# Designing a nanobody against an S1 RNA-binding domain protein

A surface that mixes oily side chains, charged groups and exposed loop backbone poses a chemical problem: a binder must cover the nonpolar parts while replacing the hydrogen bonds that polar groups lose when water leaves. Our target, an S1 RNA-binding domain-containing protein from Isosphaeraceae (possibly one domain of it), offers such a surface. All structures here are computed, and every binding outcome is a prediction drawn from a modelled interface.

Target: MSAIGGSEWPFGDRLSPAKAGEWVTVRTRLGVGQTVRGRVIARRPFGVFVDIGVGFPALLEVIQFEGARQRRYNFEEYPAVGDTITARVVAFNDPNRQVALTQLNPHSYLDPSE

Starting nanobody: QVQLVESGGGLVQAGGSLRLSCAASGSISSITQMGWYRQAPGKERELVAAIYSGSTATYYADSVKGRFTISRDNAKNTVYLQMNSLKPEDTAVYYCAAKLIGAFNPYWGQGTQVTVSS

Here is the predicted structure of the unmutated complex.
């Protein structure tokens, strides 16, 4: 992972072969479109990492924040570490074993030109 | 699906300036981060500067703060690195990188050589 978007991740060695079965369980328990709630555990220029209780990181990128299509955010406006946020699952990044989140409504991310 | 083309590298005397450009093409609507890495001989590739879609946030390595400025021209899908007050230790191959939404690995350009003579 590059330092641009890389994270020093508190979930331990999530990419180890020993964690593969746990990741498969995440894929079966969560679905695209599912609403989740979690606590912000880290802030980065590209967004926030969220603990949604599944043992693997979830990332809400700033381009997926509520209102992100209408305005740009300052870093100081990002949710703070410890805040609870609500978001929807938009994708699974299997190589990184990471859940992708969005706060945009379904119409905003269904545009095929995006 | 993203192609990155760097330009602007070269040989310059210490104290001089260069501007690097990175033009992105392909599936560019999904780019969430763009930035510049550099790699000097015998050293690991290091992040120099980055700019983030949807945010005013930027990143600069401590060694370049105040001397380098990253900017973006969204109409041209091009990111620039203005490098002022160059030092011999800035000598490196500079790589443009772009990360797509949800992606683990960035796309890389081919790199452009910057050589700063003392």
């Amino acid at each position: 992972m590059s330092a641009i978007g890389g994270s020093e991740w508190p979930f331990g060695d999530r990419l180890s072969p020993a964690k593969a079965g746990e990741w498969v369980t995440v894929r079966t328990r969560l679905g695209v479109g599912q609403t989740v709630r979690g606590r912000v555990i880290a802030r980065r220029p590209f967004g926030v990492f969220v603990d949604i209780g599944v043992g693997f990181p979830a990332l809400l990128e700033v381009i997926q924040f509520e209102g992100a299509r209408q305005r740009r955010y300052n870093f100081e406006e990002y949710p703070a570490v410890g805040d609870t946020i609500t978001a929807r699952v938009v994708a699974f990044n299997d190589p990184n074993r990471q859940v992708a989140l969005t706060q945009l409504n379904p119409h905003s991310y269904l545009d095929p030109s995006e | 699906q993203v192609q990155l083309v760097e330009s602007g590298g070269g040989l310059v005397q210490a104290g001089g300036s260069l501007r690097l450009s990175c033009a992105a093409s392909g599936s560019i609507s999904s780019i969430t981060q763009m930035g510049w890495y550099r790699q000097a001989p015998g050293k690991e590739r290091e992040l120099v500067a980055a700019i983030y879609s949807g945010s005013t946030a930027t990143y600069y390595a401590d060694s370049v703060k105040g001397r380098f400025t990253i900017s973006r021209d969204n109409a041209k899908n091009t990111v620039y690195l203005q490098m002022n007050s160059l030092k011999p230790e800035d000598t490196a191959v500079y790589y443009c990188a772009a990360k797509l939404i949800g992606a683990f690995n960035p796309y890389w350009g081919q790199g452009t050589q910057v050589t700063v003579s003392s």

Numbering runs sequentially along each chain and follows no antibody scheme. At the start, the binder's CDR2 lies against the target loops carrying Pro45, Phe46 and Arg72 to Asn74. CDR3 meets target Glu61, Gln64, Asn93 and Asn96, while CDR1 and the framework pack on target Ile4. Each candidate is made from the best design so far and compared with it.

## G35K + Y52R

With G35K + Y52R, predicted affinity falls sharply. Binder Gly35 in CDR1 only grazes target Ile4, while Tyr52 in CDR2 packs on target Pro45 and Phe46. The candidate has no reliable pose, so its contacts are unknown. Long, charged side chains probably suit these nonpolar neighbours poorly, though either edit could be responsible.

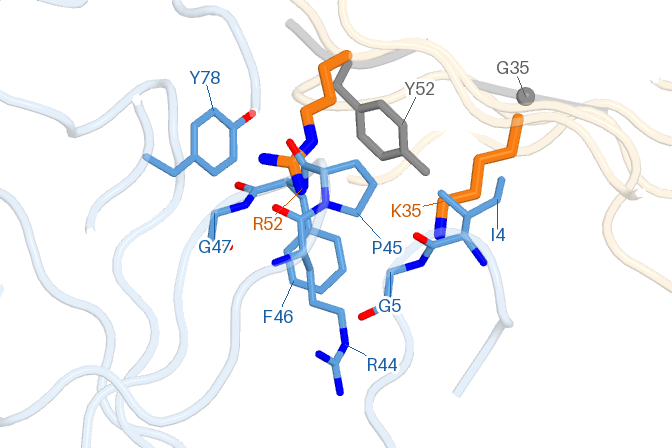
G35K + Y52R laid onto the earlier pose near target Ile4, Pro45 and Phe46, with old side chains gray, new ones orange and target residues blue. Here and below, any dashes link polar atoms that lie close in one sampled model; only those that persist from model to model count as bonds in the text.

## T56G

For T56G, the affinity prediction is far down. Binder Thr56 in CDR2 hydrogen-bonds to the backbone of target Tyr73 and to Asn74. Glycine removes the hydroxyl and loosens the chain, which may explain why no convincing complex forms.

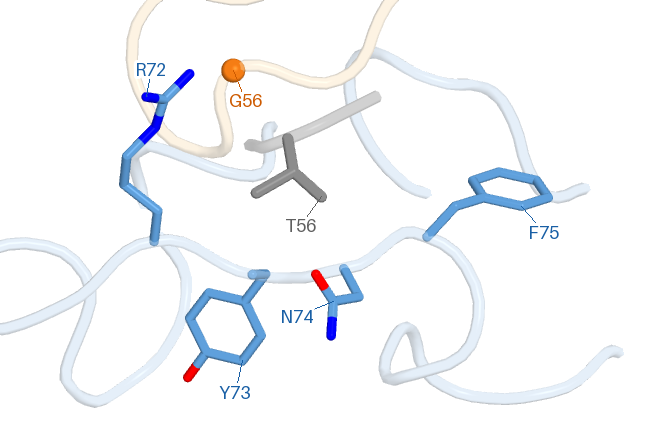
T56G laid onto the earlier pose near target Arg72, Tyr73 and Asn74.

## Y52W + I101T

The sequence containing Y52W + I101T is predicted to bind much more loosely. Binder Tyr52 gives way to a larger ring, and Ile101 in CDR3, which packs on target Gln64, becomes smaller and polar. Tryptophan may fit badly against target Pro45 and Phe46, but the pose is uncertain and the edits cannot be separated.

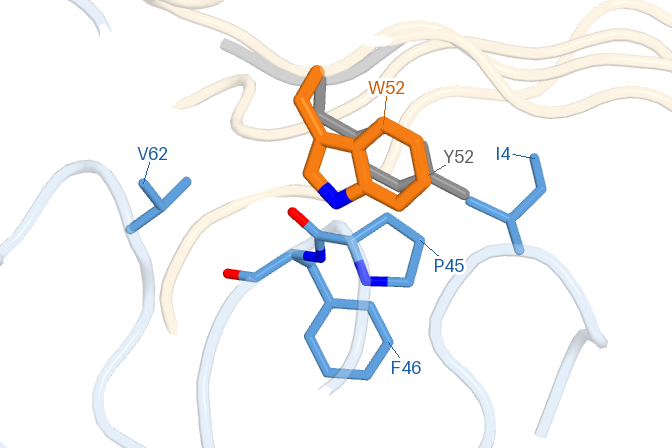
Y52W laid onto the earlier pose near target Pro45 and Phe46.

## S55H

Swapped into the best design so far, S55H severely impairs modelled binding. Binder Ser55 packs on target Val62 and hydrogen-bonds to Arg72, Tyr78 and the backbone of Tyr73. No dependable pose emerges with histidine, whose ring is probably too large for a spot so closely surrounded.

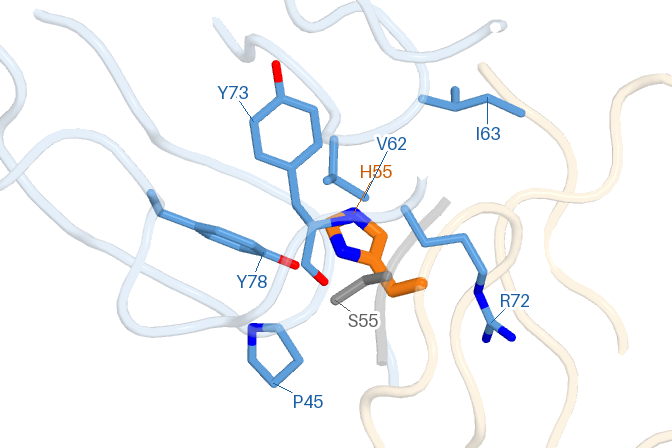
S55H laid onto the earlier pose among target Val62, Arg72, Tyr73 and Tyr78.

## G102D

The predicted affinity of the G102D variant comes out far behind, with no settled pose. Binder Gly102 in CDR3 uses its backbone to hydrogen-bond to target Glu61 and Asn93. Aspartate plausibly brings a repelling negative charge close to Glu61.

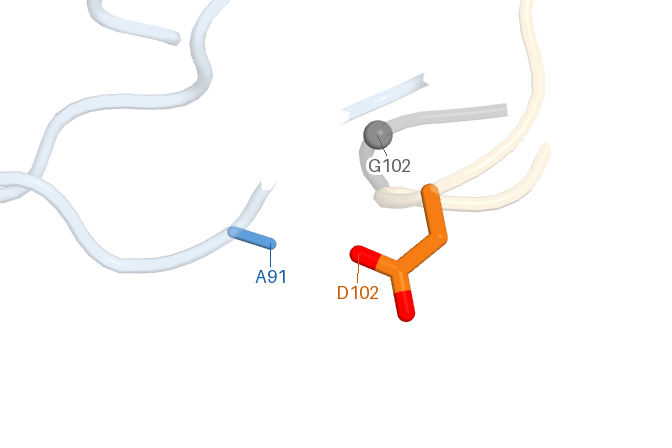
G102D laid onto the earlier pose near target Ala91.

## I28T

Through I28T, predicted affinity rises. Neither isoleucine nor threonine at this CDR1 position makes a lasting contact with the target. Elsewhere, binder Ser55 gains packing on target Tyr78, but the contacts do not show how the edit causes this. I28T is carried forward.

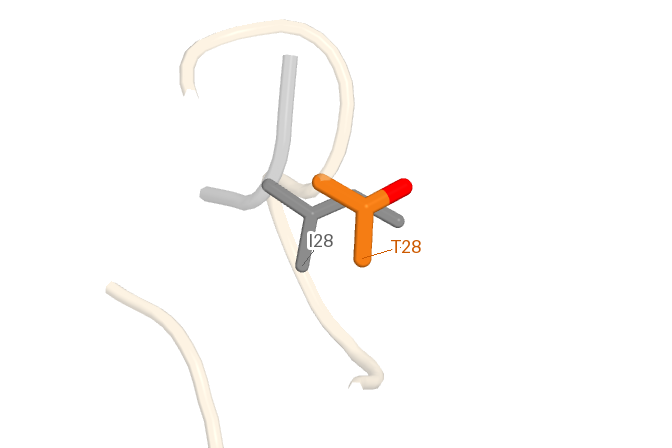
I28T, with no target residue close enough to be drawn.

## S30R + Y52E

For S30R + Y52E, the affinity forecast drops steeply. Binder Ser30 in CDR1 has no stable target contact to lose, whereas glutamate at 52 replaces the ring covering target Pro45 and Phe46 with a charge. That is a likely cost, although the pose is unresolved and Arg30 may contribute.

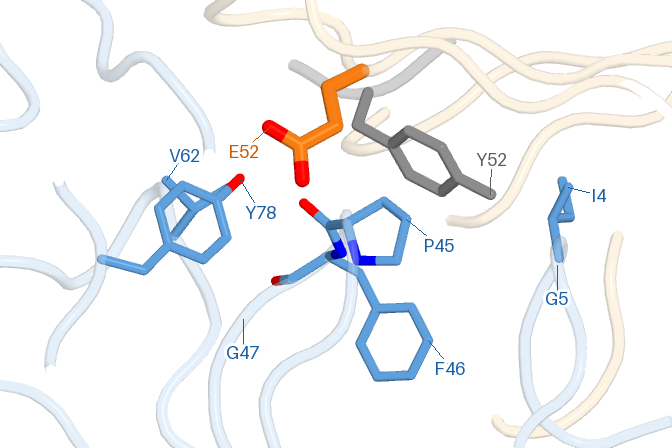
Y52E laid onto the earlier pose near target Pro45 and Phe46.

## I101V + G102V

The sequence containing I101V + G102V is expected to bind more loosely. In the best design so far, binder Ile101 packs on target Ile63, Gln64, Leu110 and Pro112; the shorter valine keeps only Leu110. Gly102 lightly brushes target Glu61, Asn93 and Pro112, while Val102 packs on Pro112. Binder Ser55 also loses its packing on Tyr78. The new contact apparently fails to repay the losses.

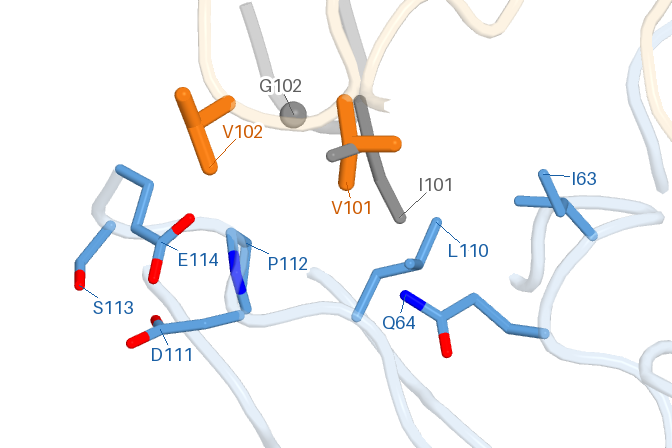
I101V + G102V near target Ile63, Gln64, Leu110 and Pro112.

## A97M + A103N

Introducing A97M + A103N greatly weakens predicted binding and leaves the pose in doubt. At the base of the binder's CDR3, Ala97 makes no steady target contact, and further along Ala103 only skims target Asn93. Larger side chains might reshape the loop, but these contacts do not explain the loss.

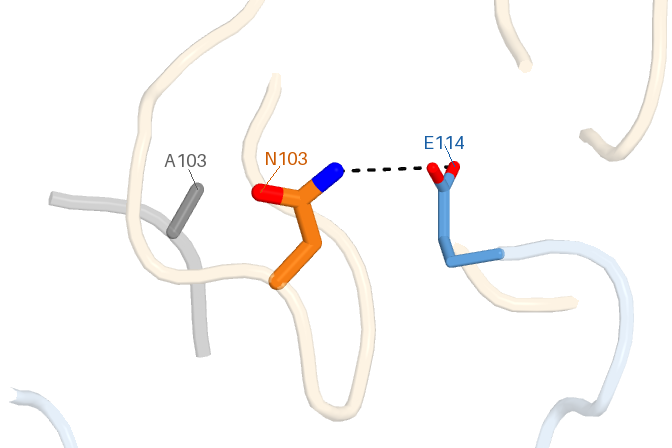
A103N near target Glu114.

## I101V

In predicted affinity, I101V alone trails far behind, without a trustworthy pose. Removing one carbon from binder Ile101 presumably weakens its packing around target Ile63 and Gln64. The same edit costs less alongside G102V, which suggests that these neighbours act together.

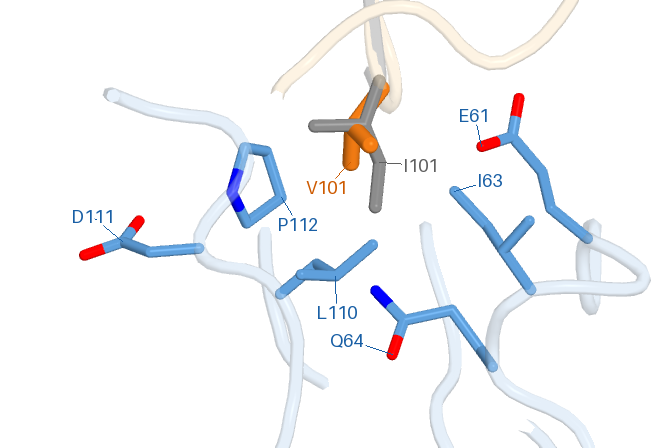
I101V laid onto the earlier pose near target Ile63, Gln64, Leu110 and Pro112.

## T32I + S53F

With T32I + S53F, modelled affinity falls a long way. Binder Thr32 in CDR1 packs on target Ile63, and Ser53 in CDR2 lies at the edge of target Val62 and Ile63. Both edits add nonpolar bulk, and isoleucine also removes a hydroxyl near target Glu61. Crowding or lost polarity could matter, but there is no firm pose to tell us.

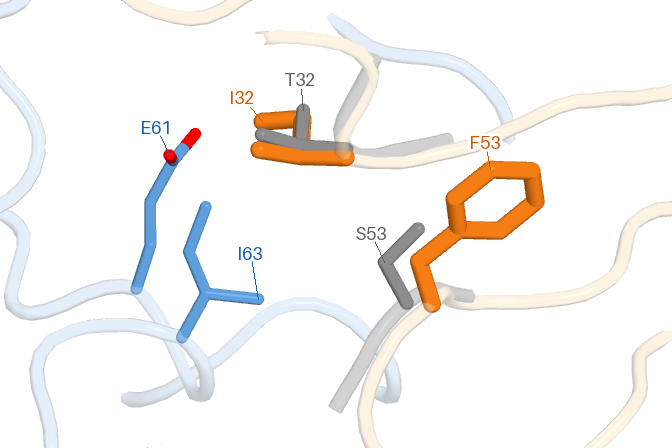
T32I + S53F laid onto the earlier pose near target Glu61 and Ile63.

## Y52L + P106Y

For Y52L + P106Y, predicted affinity is heavily reduced and the pose is indeterminate. Leucine keeps binder position 52 nonpolar but lacks a flat ring to lay on target Pro45 and Phe46. Binder Pro106 has no persistent target contact, though replacing it could alter the shape of CDR3.

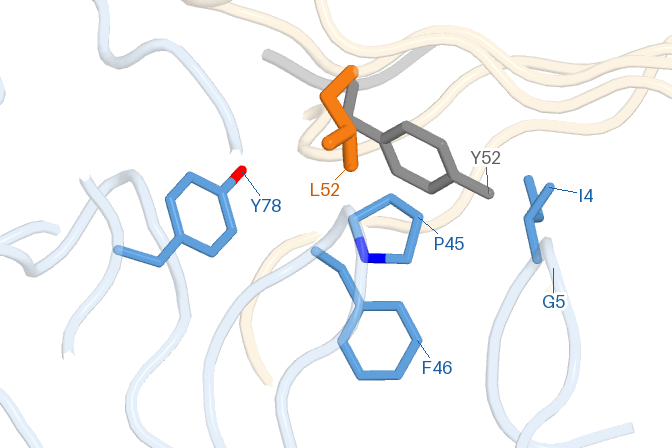
Y52L laid onto the earlier pose near target Pro45 and Phe46.

## S53L + A97V

The sequence containing S53L + A97V is computed to bind far more weakly, with no credible pose. Binder Ser53 has only marginal contact with target Val62 and Ile63, and Ala97 has no steady contact, so the interface offers little explanation. Both candidates that enlarge Ala97 fare badly, hinting at a structural role, but each carries another edit.

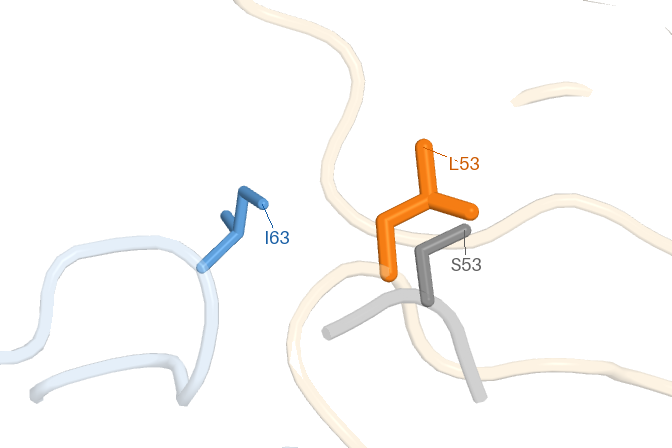
S53L near target Ile63.

## T32S + S53F + I101V + G102V

Placed in the best design so far, T32S + S53F + I101V + G102V boosts predicted binding. Binder position 32 trades packing on target Ile63 for a serine hydrogen bond to Glu61. Phe53, like the serine before it, scarcely meets target Val62 and Ile63. Val101 gives up the isoleucine's packing and only brushes Glu61, Ile63 and Gln64, while Val102 hydrogen-bonds to Glu61 through its backbone and packs on target Ala91 and Ala100. Binder Gln33 and Ser55 lose packing on Phe46 and Tyr78, respectively.

The valine pair that lowered predicted affinity earlier now sits differently, so its effect appears to depend on positions 32 and 53. No single edit can take the credit, and all are carried forward.

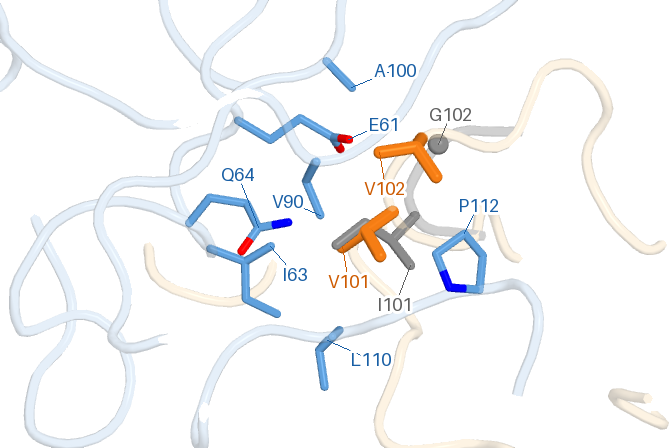
I101V + G102V near target Glu61, Ile63, Gln64 and Ala100.

## V101T + F104Y

The predicted affinity of the V101T + F104Y variant comes out ahead. Threonine resembles valine in shape, but its hydroxyl lets binder position 101 turn glancing contacts into hydrogen bonds with target Glu61 and Gln64. In the same loop, Tyr104 keeps the phenylalanine's packing on target Pro95 and Asn96 but loses Asn93. Binder Ser55 gains a backbone hydrogen bond to target Arg72.

The new polar bonds are a plausible source of the gain, though neither edit is isolated. Threonine at 101 also appeared in the poorly predicted Y52W candidate, so context probably matters. Both edits are kept.

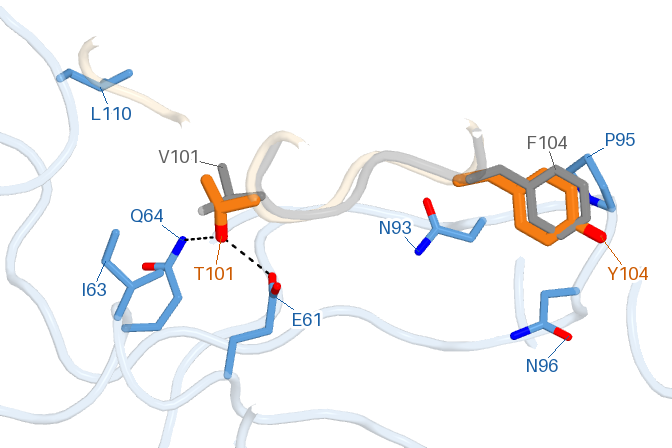
V101T + F104Y near target Glu61, Gln64, Pro95 and Asn96.

## Y52S + S55I + T101N + V102N

Through Y52S + S55I + T101N + V102N, predicted affinity plunges, and no clear pose remains. The binder loses the ring on target Pro45 and Phe46 and the small hydroxyl beside Tyr73 and Tyr78. Asparagines change the polar group facing target Glu61 and Gln64 and replace the nonpolar side chain on Ala91 and Ala100. Any of these could be costly.

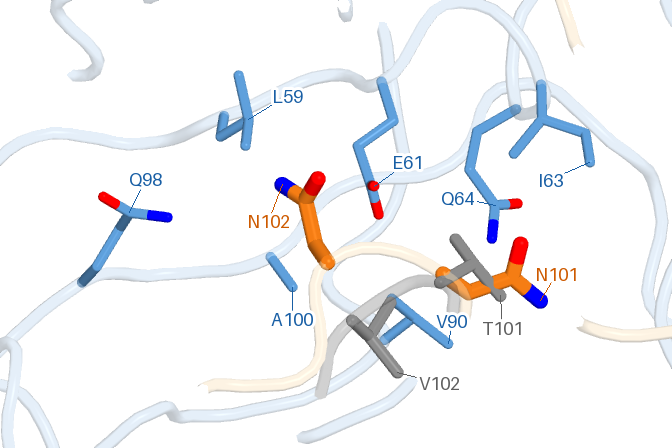
T101N + V102N laid onto the earlier pose near target Glu61, Gln64 and Ala100.

## G54L

For G54L, the affinity prediction is far lower, with no assured pose. Binder Gly54 forms a backbone-to-backbone hydrogen bond with target Tyr73. Leucine may crowd the target or resist the CDR2 bend that positions this bond.

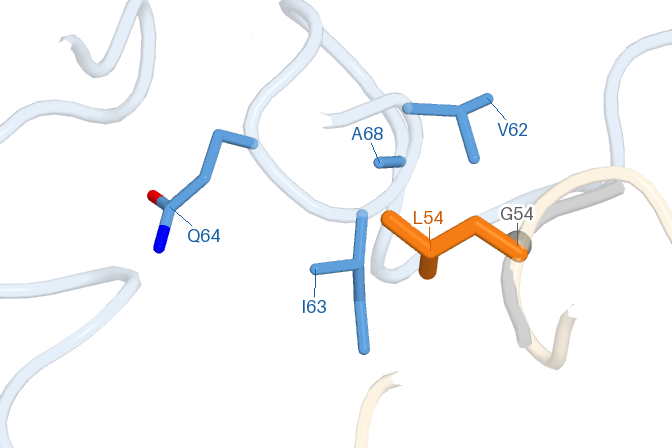
G54L laid onto the earlier pose near target Val62, Ile63 and Gln64.

## The final design

The best design overall carries I28T + T32S + S53F + I101T + G102V + F104Y relative to the start. It is predicted to bind far better, and its interface is modelled with confidence.

Final nanobody: QVQLVESGGGLVQAGGSLRLSCAASGSTSSISQMGWYRQAPGKERELVAAIYFGSTATYYADSVKGRFTISRDNAKNTVYLQMNSLKPEDTAVYYCAAKLTVAYNPYWGQGTQVTVSS

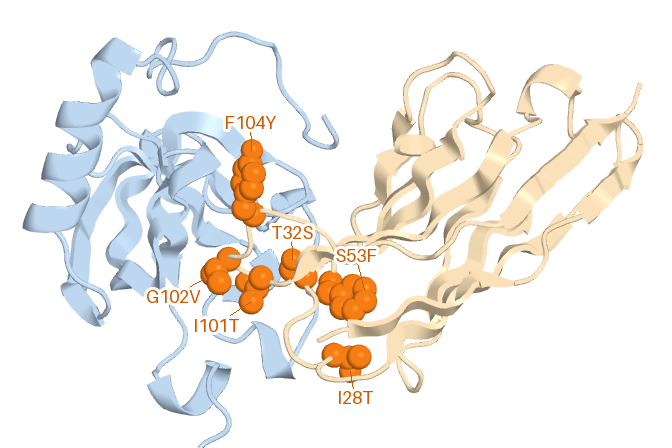
The whole final complex, with the target pale blue, the binder pale orange and side chains that differ from the start as orange spheres.

## What this target wants from a binder

The predictions favor a CDR2 that stays close to the target's loops. Binder Gly54, Ser55 and Thr56 hydrogen-bond along target Tyr73, with support from Arg72, Asn74 and Tyr78. They call for no side chain at 54 and small hydroxyl-bearing ones at 55 and 56. Binder Tyr52 and Ala57 cover target Pro45, with the tyrosine also on Phe46. Every candidate replacing Tyr52 fares badly, though none changes it alone.

Around target Glu61, the models favor hydrogen-bond donors and positive charge: binder Ser32, Thr101, the Val102 backbone and a salt bridge from the unedited Lys99. Thr101 also reaches target Gln64. A compact nonpolar side chain at 102 suits target Ala91 and Ala100, and an aromatic ring at 104 covers Pro95 and Asn96.

The predictions discourage bulk at 54 or 55, glycine at 56 and negative charge at 102, and more tentatively a larger residue at 97. They favor judging positions 32, 53, 101 and 102 together, since the same edits can fare differently with different partners.